# Reshaping a nanobody against 6-phosphogluconolactonase

The target is 6-phosphogluconolactonase from Bacteroidota, possibly a single domain of it: MKITIGDTVEETLENTARYFVDTAVRNIDKKGSFSVALSGGSSPKKVYEILASKYAMALDWKKVHFFFGDERYVPQDHADSNYLMAKKTLFTPLAIHPSQVYAVDTSLEPAAAAAAYTQTIEKFFNGEKSALI

The starting nanobody, numbered sequentially along its chain: QVQLQESGGGLVQPGGSLRLSCAASGTTISNNLMGWYRQAPGKERELVASISFTDTPLYAESVEGRFTISRDNVKNTLYLQMNSLKPEDTAMYYCRDYYKGSWGQGTQVTVSS

Structure prediction before any mutation:
């Protein structure tokens, strides 16, 4: 599916949120769950705010599993952390349980953190949950 | 507030056709994720068909090739064309507005000889 660029930045962000919701609902309907890799930056932050406010009732958020496509090498409580941004804007407002969130362990050295995260992803998908989108 | 009113159900013989309508108010069905669900007695409500905000349909395996979801944005109405109906299609059919989390009251479809 293609995301249509709207007349304004606000329309583009709204269409991105709708694409997220449509994809999540269709995976939950077909597979019983939805797995997604989150990214950082100012545009994803605004999309998360729209999801948590406008689309809070659009899907069963308990069936969503959250991974990170990238993460800064900082503590998880640092202002630059993608995890912290997602927690404040998405997880807390939607009451996402910590067991649904698969954060990068940034207390490890970078290579070890990447290896541990690969194992986390492999264990999740060997349990036959939804494919990561 | 969102109101979804289904119509077009009824009694039909196997192999027959029906077209369900869902008239919407308090919401705009264009650029919206909309769907049809059904519930047979003693069973959980299941997806029949949905249509994405960009007009991409999705069908349950049991109805693919026989049912068609569509919408008329001018009339603000969602449709389900049901062809080659089978007794196992007997159920209460519900319209859903996903973004608002809203359901219609349902329309009964009964397929029997």
């Amino acid at each position: 599916m293609k995301i249509t660029i709207g007349d304004t930045v606000e329309e583009t962000l709204e269409n991105t949120a709708r694409y997220f919701v449509d994809t999540a609902v269709r995976n939950i309907d077909k597979k019983g769950s939805f797995s997604v890799a989150l990214s950082g930056g100012s545009s994803p932050k605004k999309v998360y705010e729209i999801l948590a406010s406008k689309y809070a009732m659009a899907l069963d958020w308990k069936k969503v599993h959250f991974f990170f496509g990238d993460e800064r090498y900082v503590p998880q409580d640092h202002a630059d952390s993608n995890y912290l941004m997602a927690k404040k804007t998405l997880f807390t407002p939607l009451a996402i349980h910590p067991s649904q969130v698969y954060a990068v362990d940034t207390s490890l050295e970078p290579a070890a953190a990447a290896a541990a995260y690969t194992q986390t992803i492999e264990k999740f998908f060997n349990g036959e949950k939804s494919a990561l989108i | 507030q969102v109101q979804l009113q289904e119509s077009g159900g009824g009694l039909v013989q196997p192999g027959g056709s029906l077209r369900l309508s869902c008239a919407a108010s308090g919401t705009t069905i264009s650029n919206n994720l909309m769907g049809w669900y059904r519930q047979a007695p003693g069973k959980e409500r299941e997806l029949v068909a949905s249509i994405s905000f960009t007009d991409t349909p999705l069908y349950a395996e049991s109805v693919e090739g026989r049912f068609t979801i569509s919408r008329d944005n001018v009339k603000n109405t969602l449709y389900l064309q049901m062809n080659s109906l089978k007794p196992e299609d007997t159920a209460m059919y519900y319209c859903r507005d996903y973004y608002k989390g809203s359901w219609g009251q349902g329309t009964q479809v009964t397929v029997s000889s």

Every structure and outcome here is a model's prediction, and nothing was measured.

## F53E and Y99V

What happens when two binder aromatics, F53 in CDR2 and Y99 in CDR3, become glutamate and valine? The mutant ranks far worse than the starting design, which remains the incumbent. F53 lies against target R18, Y19 and D22, while Y99 meets target R18, V21 and Y55 and hydrogen-bonds to D22. With both rings gone, the model finds no reliable placement, and either replacement could be responsible.

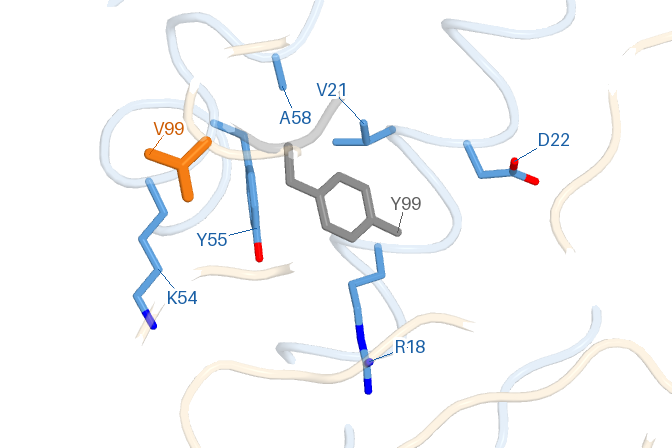
Y99V among target R18, V21, D22 and Y55, with the old side chain gray, the new one orange and target residues blue. These views use one predicted model apiece and draw its polar contacts as dashes; the description keeps to bonds found in a majority of the models.

## L33Y and T56I

How does the binder fare with tyrosine at CDR1 position 33 and isoleucine at CDR2 position 56? The modelled interface deteriorates. L33 touches target D22 and V25, but Y33 keeps only D22, and binder L58 loses target K30. I56 retains the backbone hydrogen bond to target R26, which needs no particular side chain. Lost packing may explain the decline, though neither replacement is tested alone.

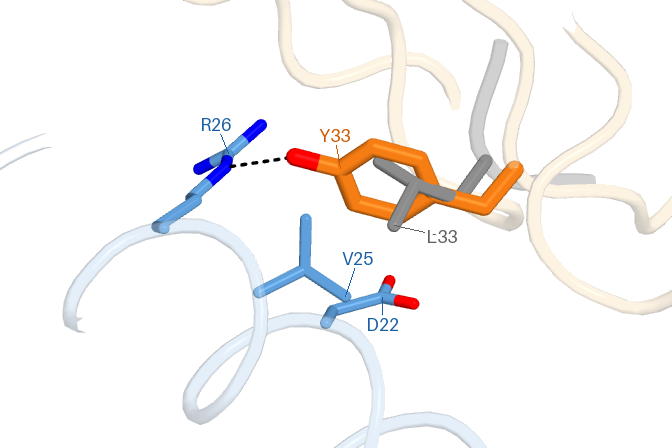
L33Y beside target D22, V25 and R26.

## S52N

Does lengthening the binder's CDR2 serine to asparagine matter? The replacement is predicted to be tolerated, ranking about the same, and is not kept. S52 only grazes target D22 and R26, whereas N52 rests against R26, and binder S50 gains a hydrogen bond to that arginine. However, binder N31 and F53 lose their backbone bonds to target R18 and D22, respectively, so gains and losses may cancel.

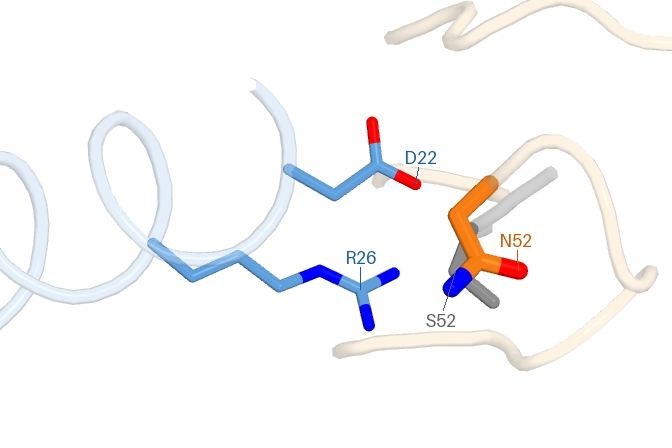
S52N beside target D22 and R26.

## Y99F

What if binder Y99 loses just its hydroxyl? The mutant is less likely to bind, by the model. F99 still sits against target R18, V21 and Y55 but cannot hydrogen-bond to D22, and the backbone of binder F53 also lets go of that aspartate. Since the ring's packing survives, the hydroxyl appears to be useful in itself.

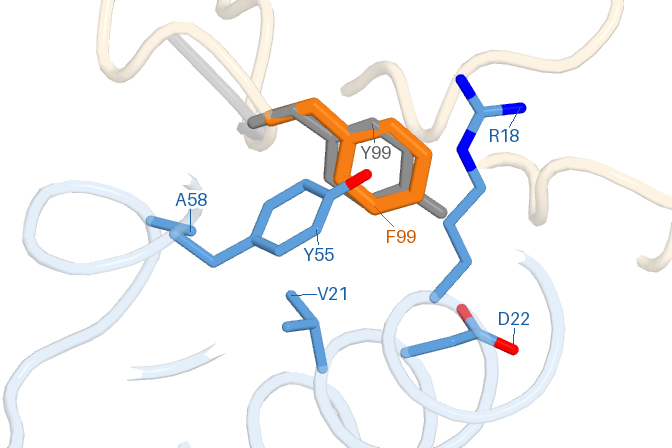
Y99F among target R18, V21, D22 and Y55.

## I51E

What does glutamate do in place of binder I51, in CDR2? It is predicted to be severely damaging. I51 only brushes target R26, yet the mutant has no dependable docked position, so contacts do not explain the result. This isoleucine may support the nanobody's own fold, where a charge would be hard to bury.

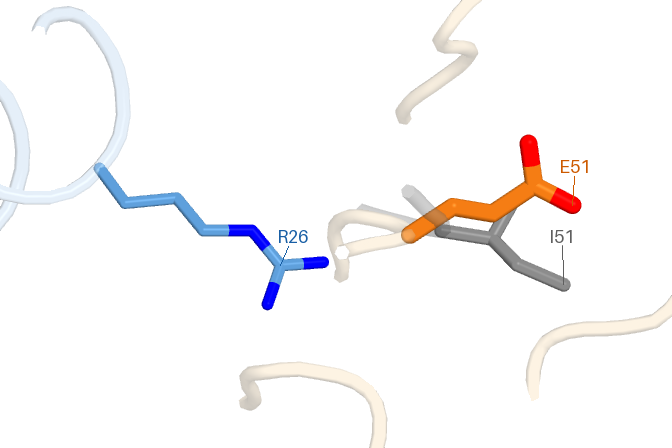
I51E overlaid on the incumbent's pose, near target R26.

## Y99L

Can leucine stand in for binder Y99? The mutant ranks worse. L99 keeps target Y55 but loses R18, V21 and the hydrogen bond to D22. Binder L33 also parts from target D22, and binder F53 from target Y19. A smaller, purely hydrophobic side chain seems unable to span this patch.

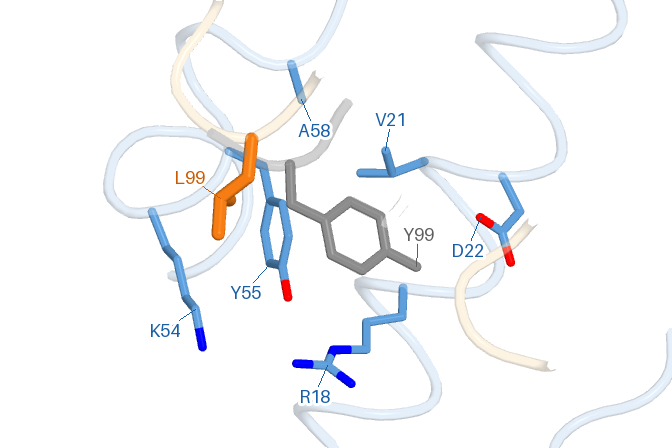
Y99L among target R18, V21, D22 and Y55.

## L33F and T54S

What follows from phenylalanine at binder position 33 with serine at CDR2 position 54? By the model, binding becomes far less likely. In the incumbent, L33 leans on target D22 and V25, while T54 makes no lasting contact. The mutant cannot be placed with confidence, leaving no new contacts to show which replacement is at fault.

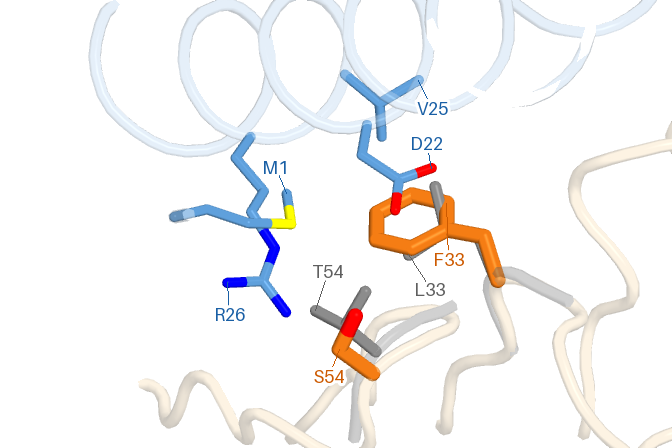
L33F and T54S overlaid on the incumbent's pose, with target M1, D22, V25 and R26.

## S50P and F53L

How does the binder's CDR2 respond to proline at 50 and leucine at 53? The modelled interface deteriorates sharply, with no trustworthy arrangement left. S50 hardly reaches target R26, but proline removes a backbone hydrogen-bond donor and could distort the strand. Leucine lacks the flat ring that F53 presents to target R18, Y19 and D22. Either effect may contribute.

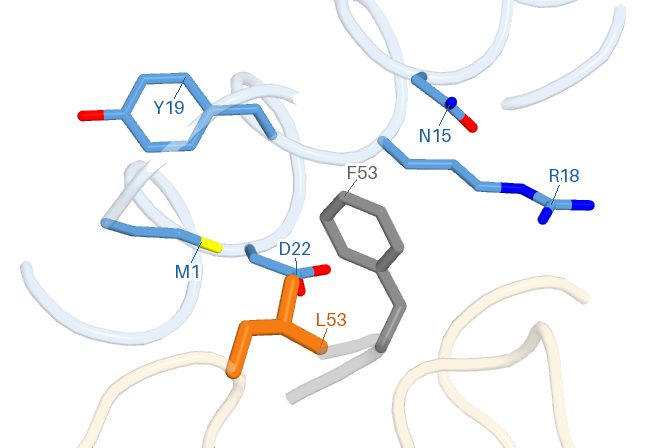
F53L overlaid on the incumbent's pose, near target R18, Y19 and D22.

## N31E and F53Y

What about a glutamate in the binder's CDR1 alongside a hydroxyl on its F53 ring? The pair ranks far worse. N31 bonds to target R18 through its backbone, and F53 lies against the same arginine. Glutamate might seem a natural partner for that positive charge, and tyrosine keeps the ring, yet no convincing complex emerges. The contacts do not reveal why.

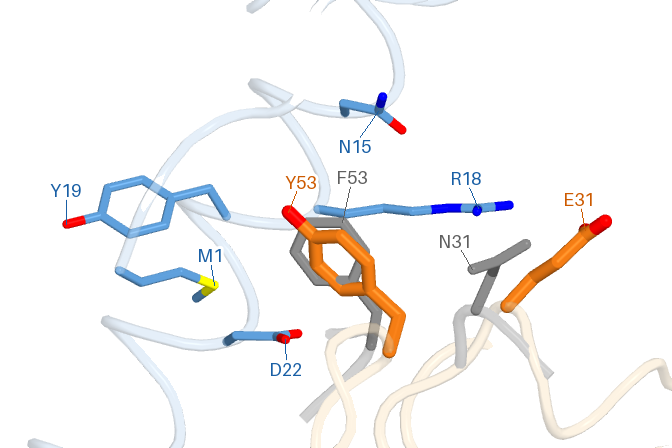
N31E and F53Y overlaid on the incumbent's pose, near target N15, R18, Y19 and D22.

## F53I

Is isoleucine interchangeable with binder F53? This single replacement is predicted to be highly damaging. Where phenylalanine covers target R18, Y19 and D22, isoleucine leaves the nanobody without a settled position. Hydrophobicity alone appears insufficient, perhaps because a branched side chain fits the helix surface less well than a ring.

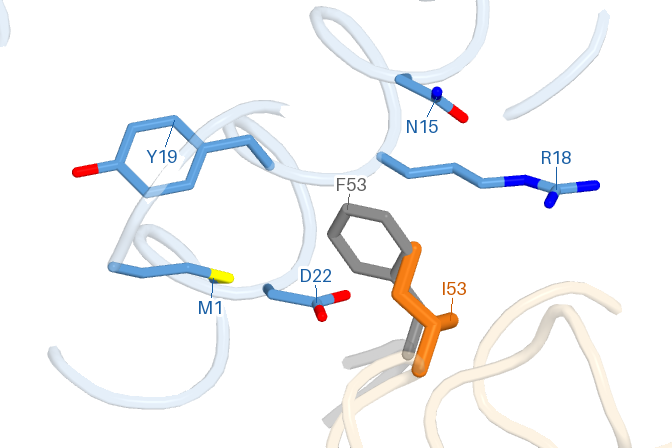
F53I overlaid on the incumbent's pose, near target R18, Y19 and D22.

## F53T

How does small, polar threonine do at the same binder position? The mutant is far less likely to bind, by the model. Threonine could in principle hydrogen-bond to target R18 or D22, but no credible docking results. As with isoleucine, losing the ring's broad packing surface is a plausible cause.

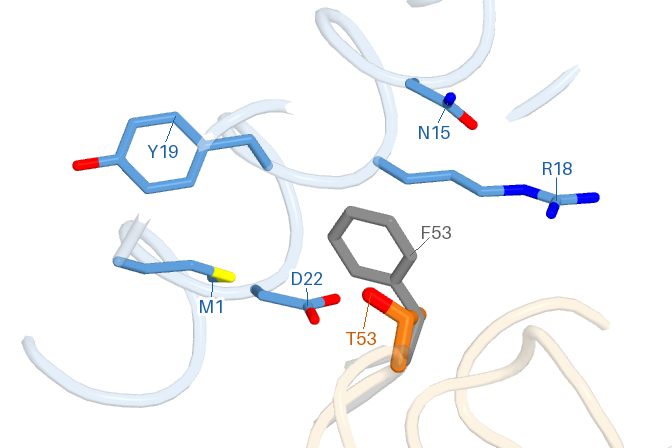
F53T overlaid on the incumbent's pose, near target R18, Y19 and D22.

## P57V and Y99E

What comes of valine at the binder's CDR2 position 57 with glutamate at 99? The mutant ranks far worse, and its placement is uncertain. P57 only skims target R26, though it may shape the loop. E99 gives up the ring and would put a negative charge near target D22. Repulsion is plausible, but the two replacements cannot be separated here.

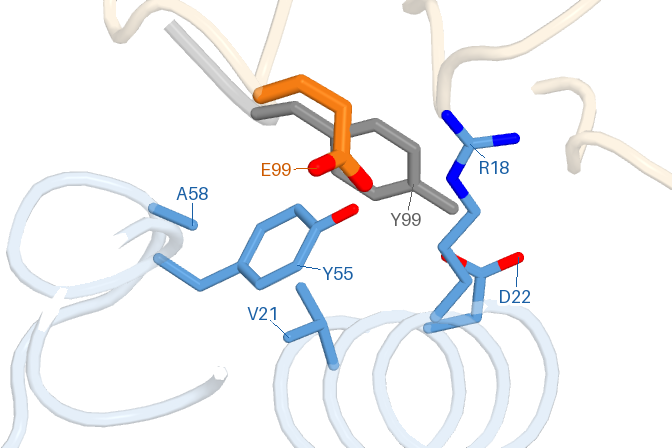
Y99E overlaid on the incumbent's pose, among target R18, V21, D22 and Y55.

## S52N and Y98N

What if the binder takes asparagine at both 52 and CDR3 position 98? The mutant ranks better and becomes the incumbent, carrying both replacements forward.

Y98 rests on target V25, whereas N98 only lightly touches V25, M57 and A58. Unlike serine, N52 packs against target D22 and R26 and hydrogen-bonds to D22. Binder Y37 gains packing with target D29, binder Y99 with target D22, and binder S50 bonds to target R26. In exchange, binder N31 and F53 lose their backbone bonds, and F53 leaves target Y19.

Because S52N alone is neutral, Y98N makes the difference, at least alongside N52. Removing its bulky ring may let the nanobody settle differently on the helix.

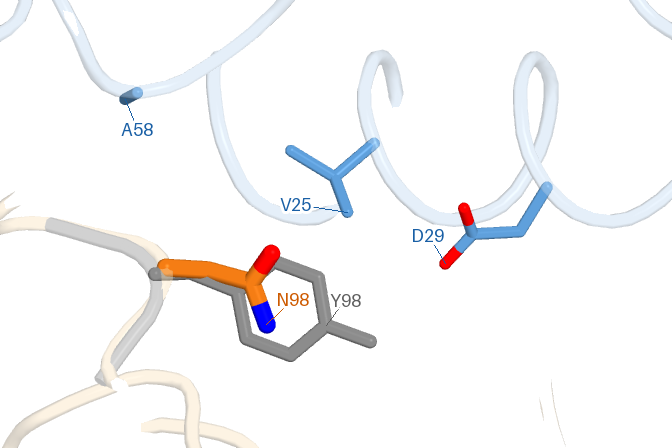
Y98N near target V25, D29 and A58.

## P57Y and Y99N

How does this incumbent take tyrosine at 57 and asparagine at 99? The combination is predicted to be very damaging. Binder P57 has only marginal contact with target R26, but Y99 now engages target R18, V21, D22 and Y55. No reliable complex is found. Asparagine may be too short to cover that patch, although losing the proline could also matter.

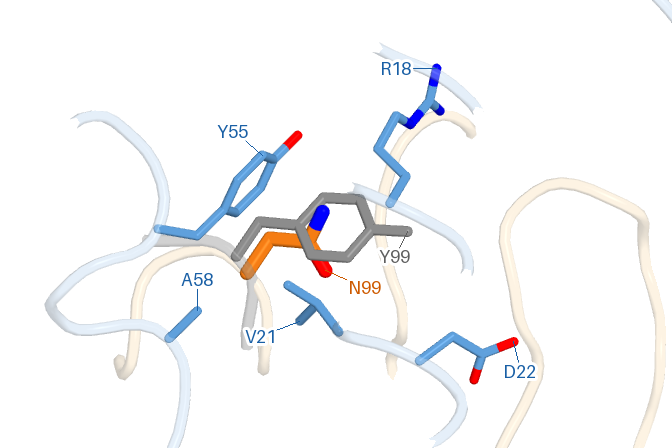
Y99N among target R18, V21, D22 and Y55.

## L33F

What does phenylalanine at binder position 33 do as a lone replacement? The modelled interface improves, and this mutant becomes the incumbent. F33 keeps leucine's contacts with target D22 and V25 and extends to R26. Binder N31 regains its backbone bond to target R18, the backbone of binder Y59 bonds to target K30, and binder R96 bonds to the backbone of target A58.

The larger ring seems to fill space along the helix. The earlier mutants with a ring here each carried a second replacement and lacked N52 and N98, so either difference could explain their poorer showing.

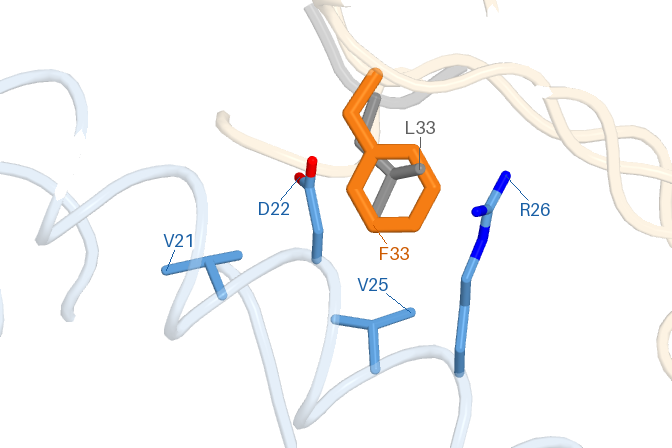
L33F beside target V21, D22, V25 and R26.

## Y99R

Can arginine take over from binder Y99, next to the target's acidic D22? The mutant ranks far worse and is dropped. Tyrosine both bonds to D22 and lies against target R18, V21 and Y55, while arginine yields no well-defined complex. A salt bridge is conceivable, but losing the ring and approaching the positive R18 may outweigh it.

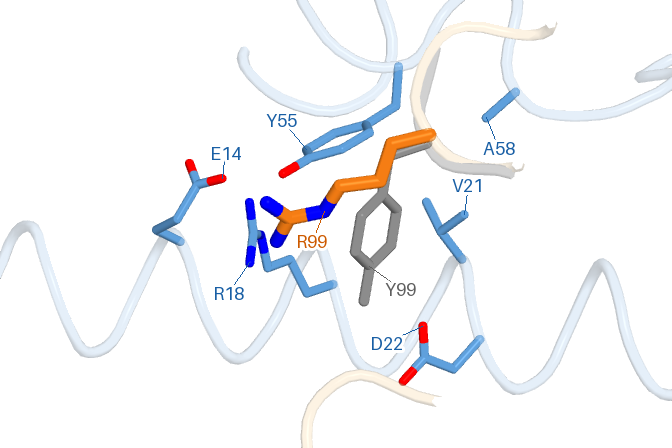
Y99R overlaid on the incumbent's pose, among target R18, V21, D22 and Y55.

## What this target wants from a binder

The best design carries L33F, S52N and Y98N: QVQLQESGGGLVQPGGSLRLSCAASGTTISNNFMGWYRQAPGKERELVASINFTDTPLYAESVEGRFTISRDNVKNTLYLQMNSLKPEDTAMYYCRDNYKGSWGQGTQVTVSS

It ranks far better than the start, and its predicted interface is moderately confident.

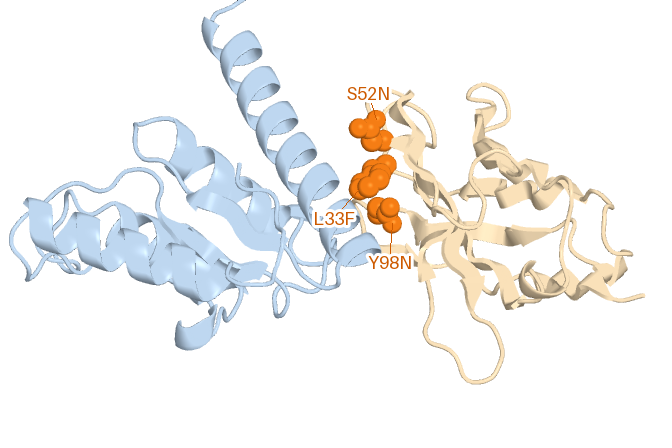
The whole final complex, with the target pale blue, the binder pale orange and the side chains from L33F, S52N and Y98N as orange spheres.

The predictions favor aromatic packing along the target helix from R18 to K30, with neutral hydrogen-bond partners for its charged residues. Binder position 99 does best as tyrosine, whose ring covers target R18, V21 and Y55 while its hydroxyl reaches D22. Phenylalanine is favored at 53, against target R18 and D22, and also at 33, over target D22, V25 and R26, when asparagines occupy binder positions 52 and 98.

Around this core, binder N52 bonds to target D22, binder S50 and T56 hold target R26, framework Y37 and L47 meet target D29, and binder L58 and Y59 reach target K30.

The predictions argue against removing the ring at 53, removing the ring or hydroxyl at 99, and putting glutamate at 51. They also favor judging each replacement in context, since one that appears in a neutral or poor mutant can still belong in a better design.